Mutational analysis of a minibinder against a DUF1579 protein

The target was a DUF1579 domain-containing protein from Pseudomonadota.

Target sequence: MNAPLPADGRVAPAPGDFPFLGVWALEPGRSVYAFGMPPLDGTYTVALDDDGWLDITSRWRTAAGRTREIRFAGKLGGGRFPYSSTSAADELGFEFEPPDLLRSSAFKNNEKVHWAERRLDGSGVWMTISVFGRFSDGRVYQNKDVYRRVVGGAS

Starting minibinder sequence: MKFPELFANDPEGQEKWLKGEAFLDKAEDEGKELTEEDLLKFLKENFSDDPDMIEAFYIFGAGFTKKD

Backbone model:
Amino acid sequence: MNAPLPADGRVAPAPGDFPFLGVWALEPGRSVYAFGMPPLDGTYTVALDDDGWLDITSRWRTAAGRTREIRFAGKLGGGRFPYSSTSAADELGFEFEPPDLLRSSAFKNNEKVHWAERRLDGSGVWMTISVFGRFSDGRVYQNKDVYRRVVGGAS
Amino acid sequence: MKFPELFANDPEGQEKWLKGEAFLDKAEDEGKELTEEDLLKFLKENFSDDPDMIEAFYIFGAGFTKKD
Repeated sequence: MNAPLPADGRVAPAPGDFPFLGVWALEPGRSVYAFGMPPLDGTYTVALDDDGWLDITSRWRTAAGRTREIRFAGKLGGGRFPYSSTSAADELGFEFEPPDLLRSSAFKNNEKVHWAERRLDGSGVWMTISVFGRFSDGRVYQNKDVYRRVVGGAS
Repeated sequence: MKFPELFANDPEGQEKWLKGEAFLDKAEDEGKELTEEDLLKFLKENFSDDPDMIEAFYIFGAGFTKKD
């Protein structure tokens, strides 16, 4: 018998309360970038606590083999929160659009400077992350990564 | 090393991007804490006629957490 359902929103015994939870491995051969060089490999780790705080760690290896890491957090649907992991933005906001879309927007000095969409496929095995920016002439560009769920990964 | 298909046809852009990555790598090798001012100075000096490349590197290339 599986554990009883939590009374206060604790994690269910299967990954299902927030479908993005867990560890994701980059498939660099599936990436499509308008700017920059895709990593040699990478992981994307998504955790969500009982109060709705999302915590994401993105870790990758550059073409030179250097490990880089960025961490960011925010409350789902809670508006914009301070963000100081890089100098590219000072606030982040996250919105989950069930069943399969997690959006984010990044702000610098109250202007939206970039945004992202994370979308799951129907199986929940694949996640596509598109990060968008805007050219100086107003056209939108994107860098797209594809991730595969790591079996047995923990949030 | 594999470049994205669109970026793969831009050797000048590739050179600038790799120069930016080398700047970040050098700071890490020297144990230096890179400030926003340091990064922006480097980008303006080395990417000066390419504001879209500066912004893209700022957003996508400089995705590191400051270290002690």

No experiment supports the structures or binding outcomes described here; all are computed predictions.

(1) The mutant I59A/F60Q/T65L had weaker predicted binding than the starting design, which remained the running best. In binder helix 3, I59 had rested against target H114 and F60 against target V131 and Y141, while the loop residue T65 had hydrogen-bonded to the backbone of target E69. The mutant could not be placed reliably on the target. Loss of hydrophobic surface, the hydroxyl group, or both may have been responsible.

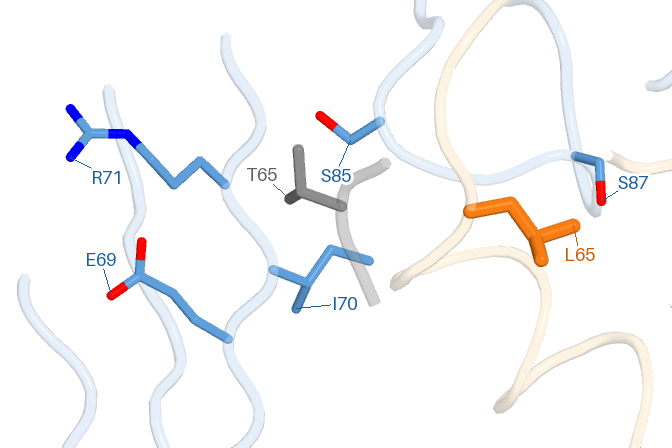
T65L overlaid on the earlier pose near target E69, I70 and S87, with the old side chain gray, the new one orange and target residues blue. These views use one predicted model apiece and draw its polar contacts as dashes; the text follows the consensus of the predictions, so the two can differ.

(2) F3R/D25K/F60V was predicted to be harmful, and its position on the target was uncertain. Binder F3 had contacted target M37, and binder D25, in helix 1, had formed a salt bridge with target R68 beside R66. A lysine facing these arginines would probably be repelled, although the removal of two aromatic rings could also account for the result.

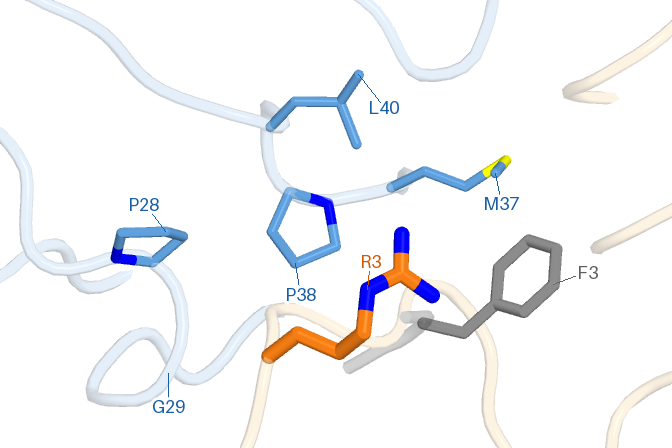
F3R overlaid on the earlier pose, with target M37, P38 and L40.

(3) L6N alone gave a large predicted gain and became the running best. In the binder's N-terminal loop, leucine had only grazed target A34, whereas asparagine lay against target V32. The binder shifted, its F7 gaining a backbone hydrogen bond with target Y33 and its F3 reaching target F135, while its D52 lost hydrogen bonds to target S136. Asparagine accommodates unusual backbone conformations and may have let the loop settle alongside the target's backbone.

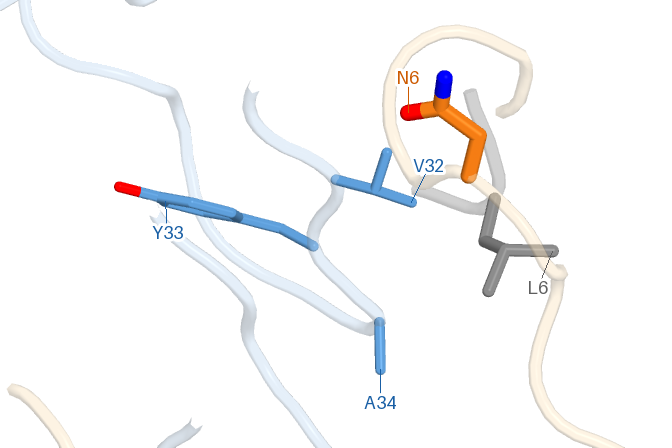
L6N with target V32, Y33 and A34.

(4) Predicted binding was much weaker for N6L/F7W/E21W than for the running best. Binder F7 had spanned the target loop from Y33 to M37, but W7 retained only F35. New contacts of binder L6 with target A34, F35 and F135, and of binder W21 with target M37 and T62, did not compensate. Reversing L6N probably contributed, and the tryptophans could not be judged separately.

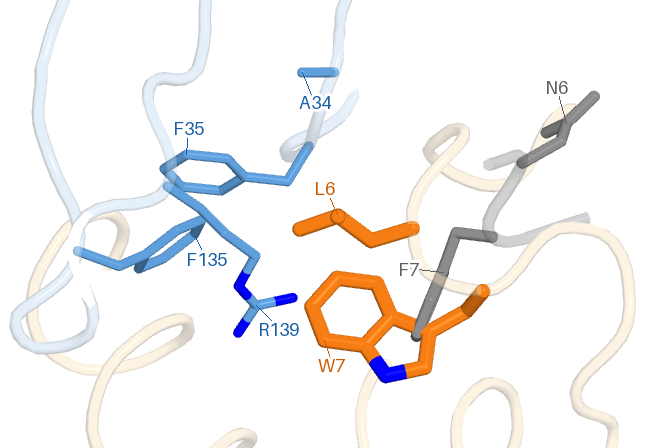
F7W and N6L near target A34, F35 and F135, with the old binder superimposed on the new pose.

(5) A large predicted loss followed F7V/E28K/D52S, for which no dependable pose emerged. The mutations removed the binder ring lying along target A34 to M37, reversed a helix 1 charge paired with target R66 and R68, and removed the helix 3 carboxylate paired with target R139. Both poorer packing and charge repulsion were plausible causes.

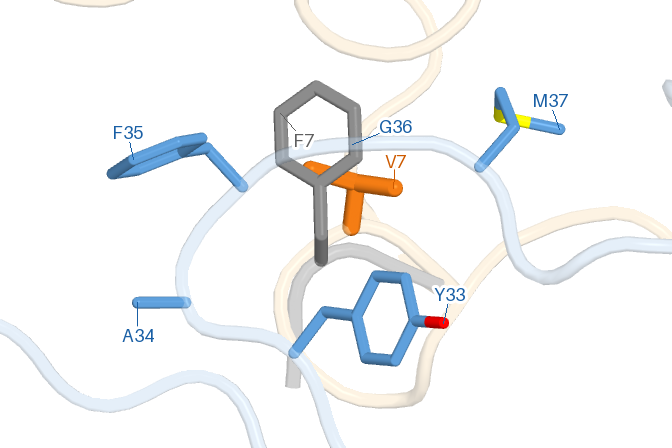
F7V overlaid on the earlier pose, beside target Y33 to M37.

(6) P4F/F7Y/E55R was predicted to be severely damaging. Binder E55, in helix 3, had contacted target F135 and hydrogen-bonded to the side chain and backbone of target S136. Arginine, whose side chain cannot accept such bonds, merely brushed target V113 and R134. In the shifted pose, binder F4 reached target Y141 and Q142, while binder Y7 kept only target F35. Any of the three mutations could have contributed.

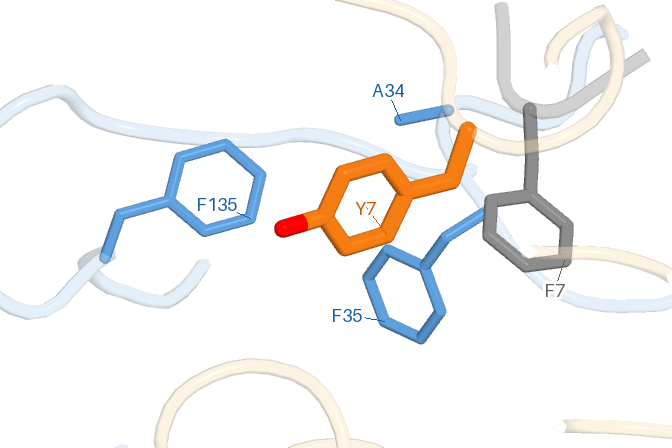
F7Y near target A34, F35 and F135, with the old binder superimposed on the new pose.

(7) F3G/N6R/A56L weakened predicted binding. Binder F3 had been seated against target F135, R139 and Y141, but glycine only skimmed target S31, and binder R6 gave up target V32 for a marginal contact with A34. In helix 3, L56 kept alanine's contacts with target F35 and F135 and added Y141, yet the binder shifted and its I59 lost target F35 and Y141. A loosened loop or crowding by leucine may explain this.

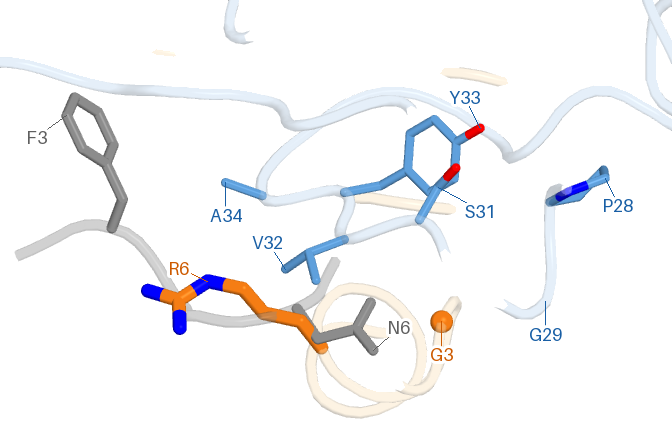
F3G and N6R near target S31, V32 and A34, with the old binder superimposed on the new pose.

(8) For F7Y/L24Y/K67N, the predicted loss was large. Binder Y7 preserved the phenylalanine's contacts except target M37, and binder position 24 stayed at the fringe of target R68. The binder's tail, previously loose near target T86, S87 and D90, moved so that N67 hydrogen-bonded to target Y44, R118 and Y147. Meanwhile binder N6, E28 and I59 lost packing against target V32, R66 and F35, respectively, suggesting that the shifted pose cost more than the new bonds supplied.

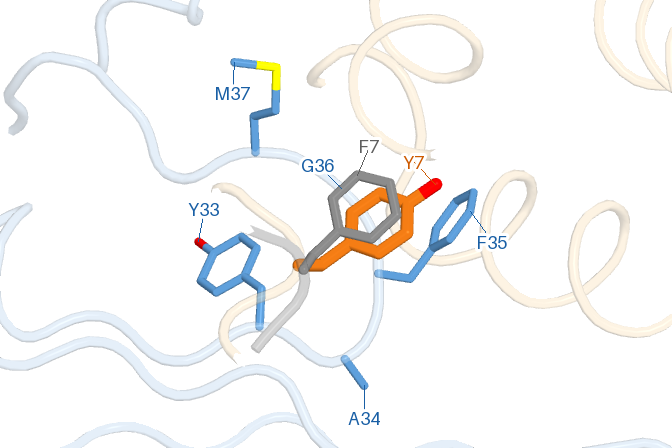
F7Y beside target Y33, A34, F35, G36 and M37.

(9) The single mutation D29L was predicted to be harmful. In binder helix 1, aspartate had formed a salt bridge with target R66. Leucine still touched that arginine but could not pair with its charge, and neighbouring binder E28 lost its packing there. This part of the target therefore appeared to favor an acidic partner over a hydrophobic one.

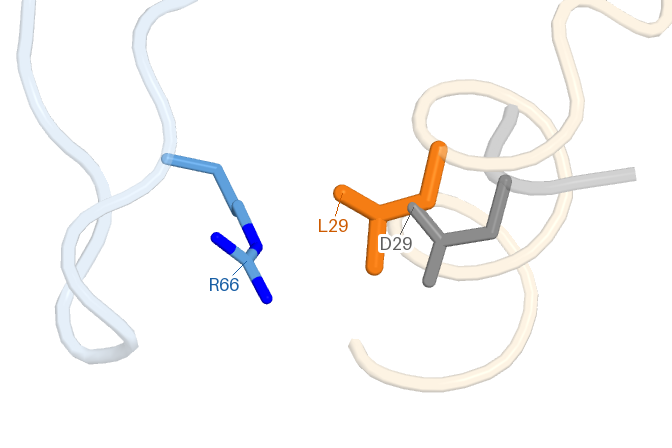
D29L with target R66.

(10) With D52Y, predicted binding was weaker. Binder position 52 exchanged its salt bridge to target R139 for contacts with target F35, F135 and D137, including a hydrogen bond to D137. However, binder I59 left target F35 and Y141, and binder E36 lost its salt bridge with target K108. The bulky ring may have made its own contacts at the expense of the seating of helix 3.

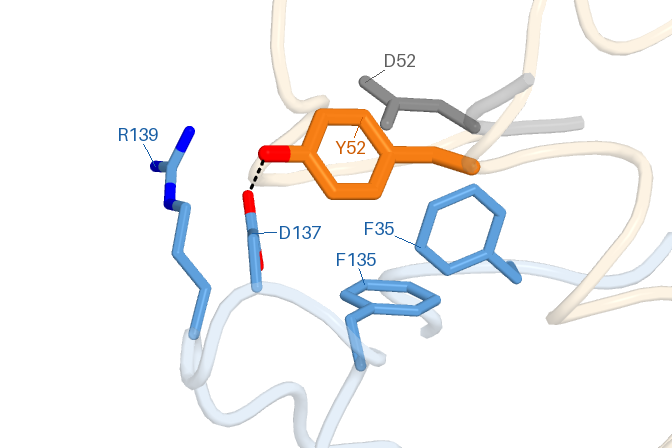
D52Y among target F35, F135, D137 and R139.

(11) L18V/Y58F/K66H produced a predicted loss. The original binder residues were all peripheral, with L18 near target M37, Y58 near target K108, and K66 near target S85 and S87. None of the replacements made a firm contact either, so the local changes explained little. The pose did shift, separating binder F3 from target F135 and binder N6 from target V32.

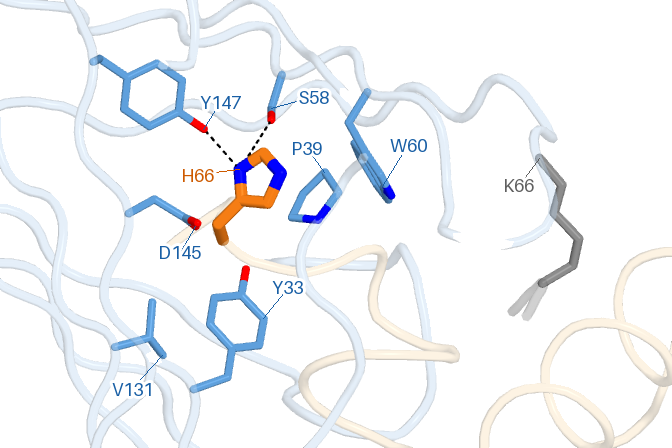
K66H near target Y33, V131 and D145, with the old binder superimposed on the new pose.

(12) D52A/F60Y/A62S, all in helix 3, was predicted to be advantageous and joined L6N in the running best. Binder A52 gave up the salt bridge with target R139 and fitted against target F35 and F135, consistent with a small residue suiting this site better than tyrosine. Binder Y60 lightly touched target W60, T62 and R68, whereas phenylalanine had lacked a steady partner. Binder S62 traded packing against target A88 for a hydrogen bond to target T86, and binder E21 gained a salt bridge with target R68. No single mutation could be credited.

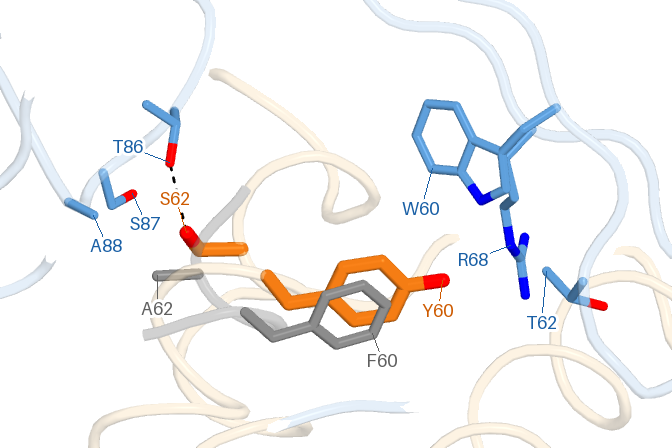
A62S and F60Y with target W60, T62, R68, T86 and A88.

(13) Relative to this running best, P4Y/W17L/S62L had far weaker predicted binding. Binder W17, in helix 1, had covered target G36 and M37, which leucine scarcely reached. Binder L62 contacted target A88 but lacked the hydroxyl that had bonded to target T86, while binder position 4 remained marginal. As the pose shifted, binder F7 lost its backbone bond with target Y33. The broad tryptophan ring may have helped hold the binder against this loop, although its effect was not isolated.

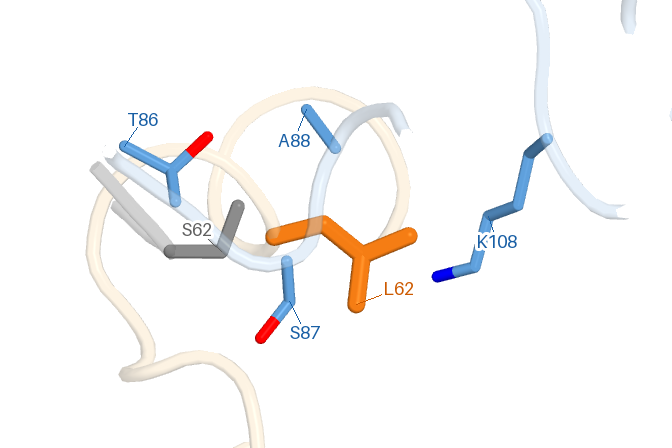
S62L with target T86, S87, A88 and K108.

(14) E5I/N6W/K67T was predicted to be highly damaging, and the complex could not be modelled with confidence. Binder E5 and N6 had lain loosely beside target V32 and Y33, and binder K67 had leaned against target S85 and T86. Hydrophobic replacements may have altered the N-terminal loop, while the shorter threonine may have loosened the tail.

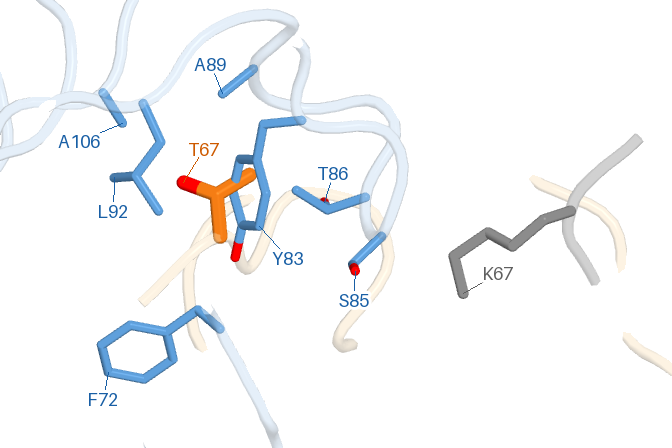
K67T overlaid on the earlier pose, near target Y83, S85, T86 and A89.

(15) F64A by itself caused a large predicted loss. At the end of binder helix 3, phenylalanine had nestled among target W60, R68 and I70. The mutant adopted a different pose, with its A64 against target F81. The ring thus appeared to act as an anchor, covering a surface that a methyl group could not.

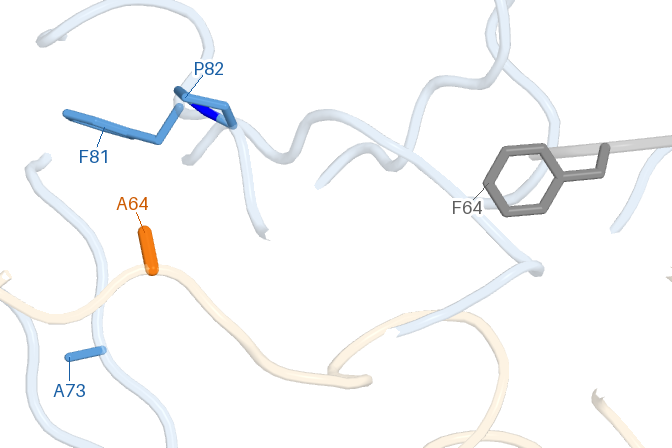
F64A near target A73, F81 and P82, with the old binder superimposed on the new pose.

(16) F7Y/E37K/G63L gave stronger predicted binding and was carried forward. In helix 3, G63 had hardly reached target S85 and T86, whereas leucine packed against target I70 and A88. Binder Y7 retained only target G36, although binder W17 and L18 gained contacts with target F35 and M37, respectively. Binder position 37, in helix 2, had no steady partner before or after. Added hydrophobic packing by L63 was a plausible explanation, but the mutations were not tested separately.

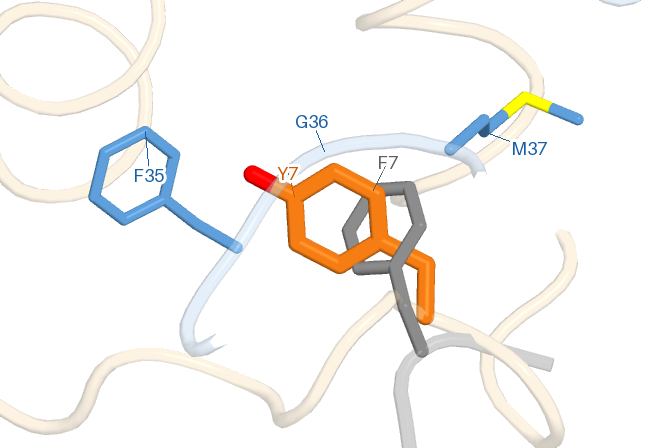
F7Y near target F35, G36 and M37, with the old binder superimposed on the new pose.

The best design overall was mutant 16, which carried L6N/F7Y/E37K/D52A/F60Y/A62S/G63L. Its predicted binding was much stronger than that of the starting design, and its interface was modelled with confidence.

Final sequence: MKFPENYANDPEGQEKWLKGEAFLDKAEDEGKELTEKDLLKFLKENFSDDPAMIEAFYIYGSLFTKKD

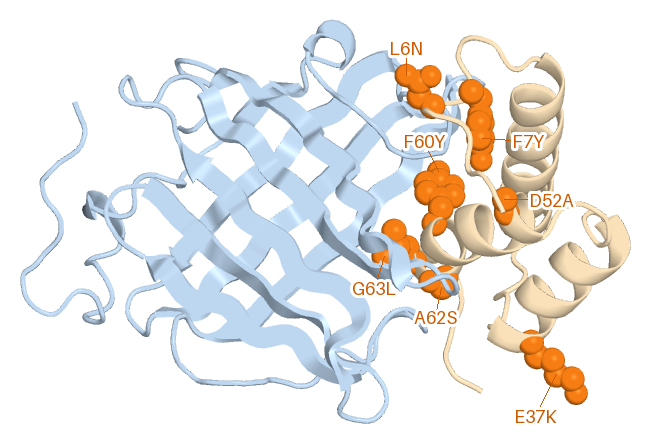
The final complex, with the target pale blue, the binder pale orange and side chains that differ from the start shown as orange spheres.

Taken together, the predictions favor a binder whose helix 3 covers two largely hydrophobic regions of the target. Binder F64, the best-supported anchor, supplies an aromatic ring against target W60, R68 and I70, flanked by binder Y60 and L63. Binder A56 and I59 supply aliphatic side chains against target F35, with I59 also reaching target F135 and Y141. Along the target loop from Y33 to M37, the predictions favor asparagine over leucine at binder position 6. On the less direct evidence of combined mutations, they also favor aromatic residues at binder positions 3 and 17 and allow phenylalanine or tyrosine at 7.

Around these contacts, the predictions favor an acidic face on helix 1, with binder E21, D25, E28 and D29 opposite target R66 and R68, although only D29 was tested alone. The final model also pairs binder E36 with target K108 and binder E55 with target S136, and places binder S62, T65 and K67 in hydrogen bonds along target T86 to A89. The changes most clearly disfavored are truncating binder F64, replacing the charge at 29 with leucine and placing a bulky ring at 52. Lysines facing the target's arginines are probably also best avoided, as are substitutions that gain local contacts while displacing the rest of the interface.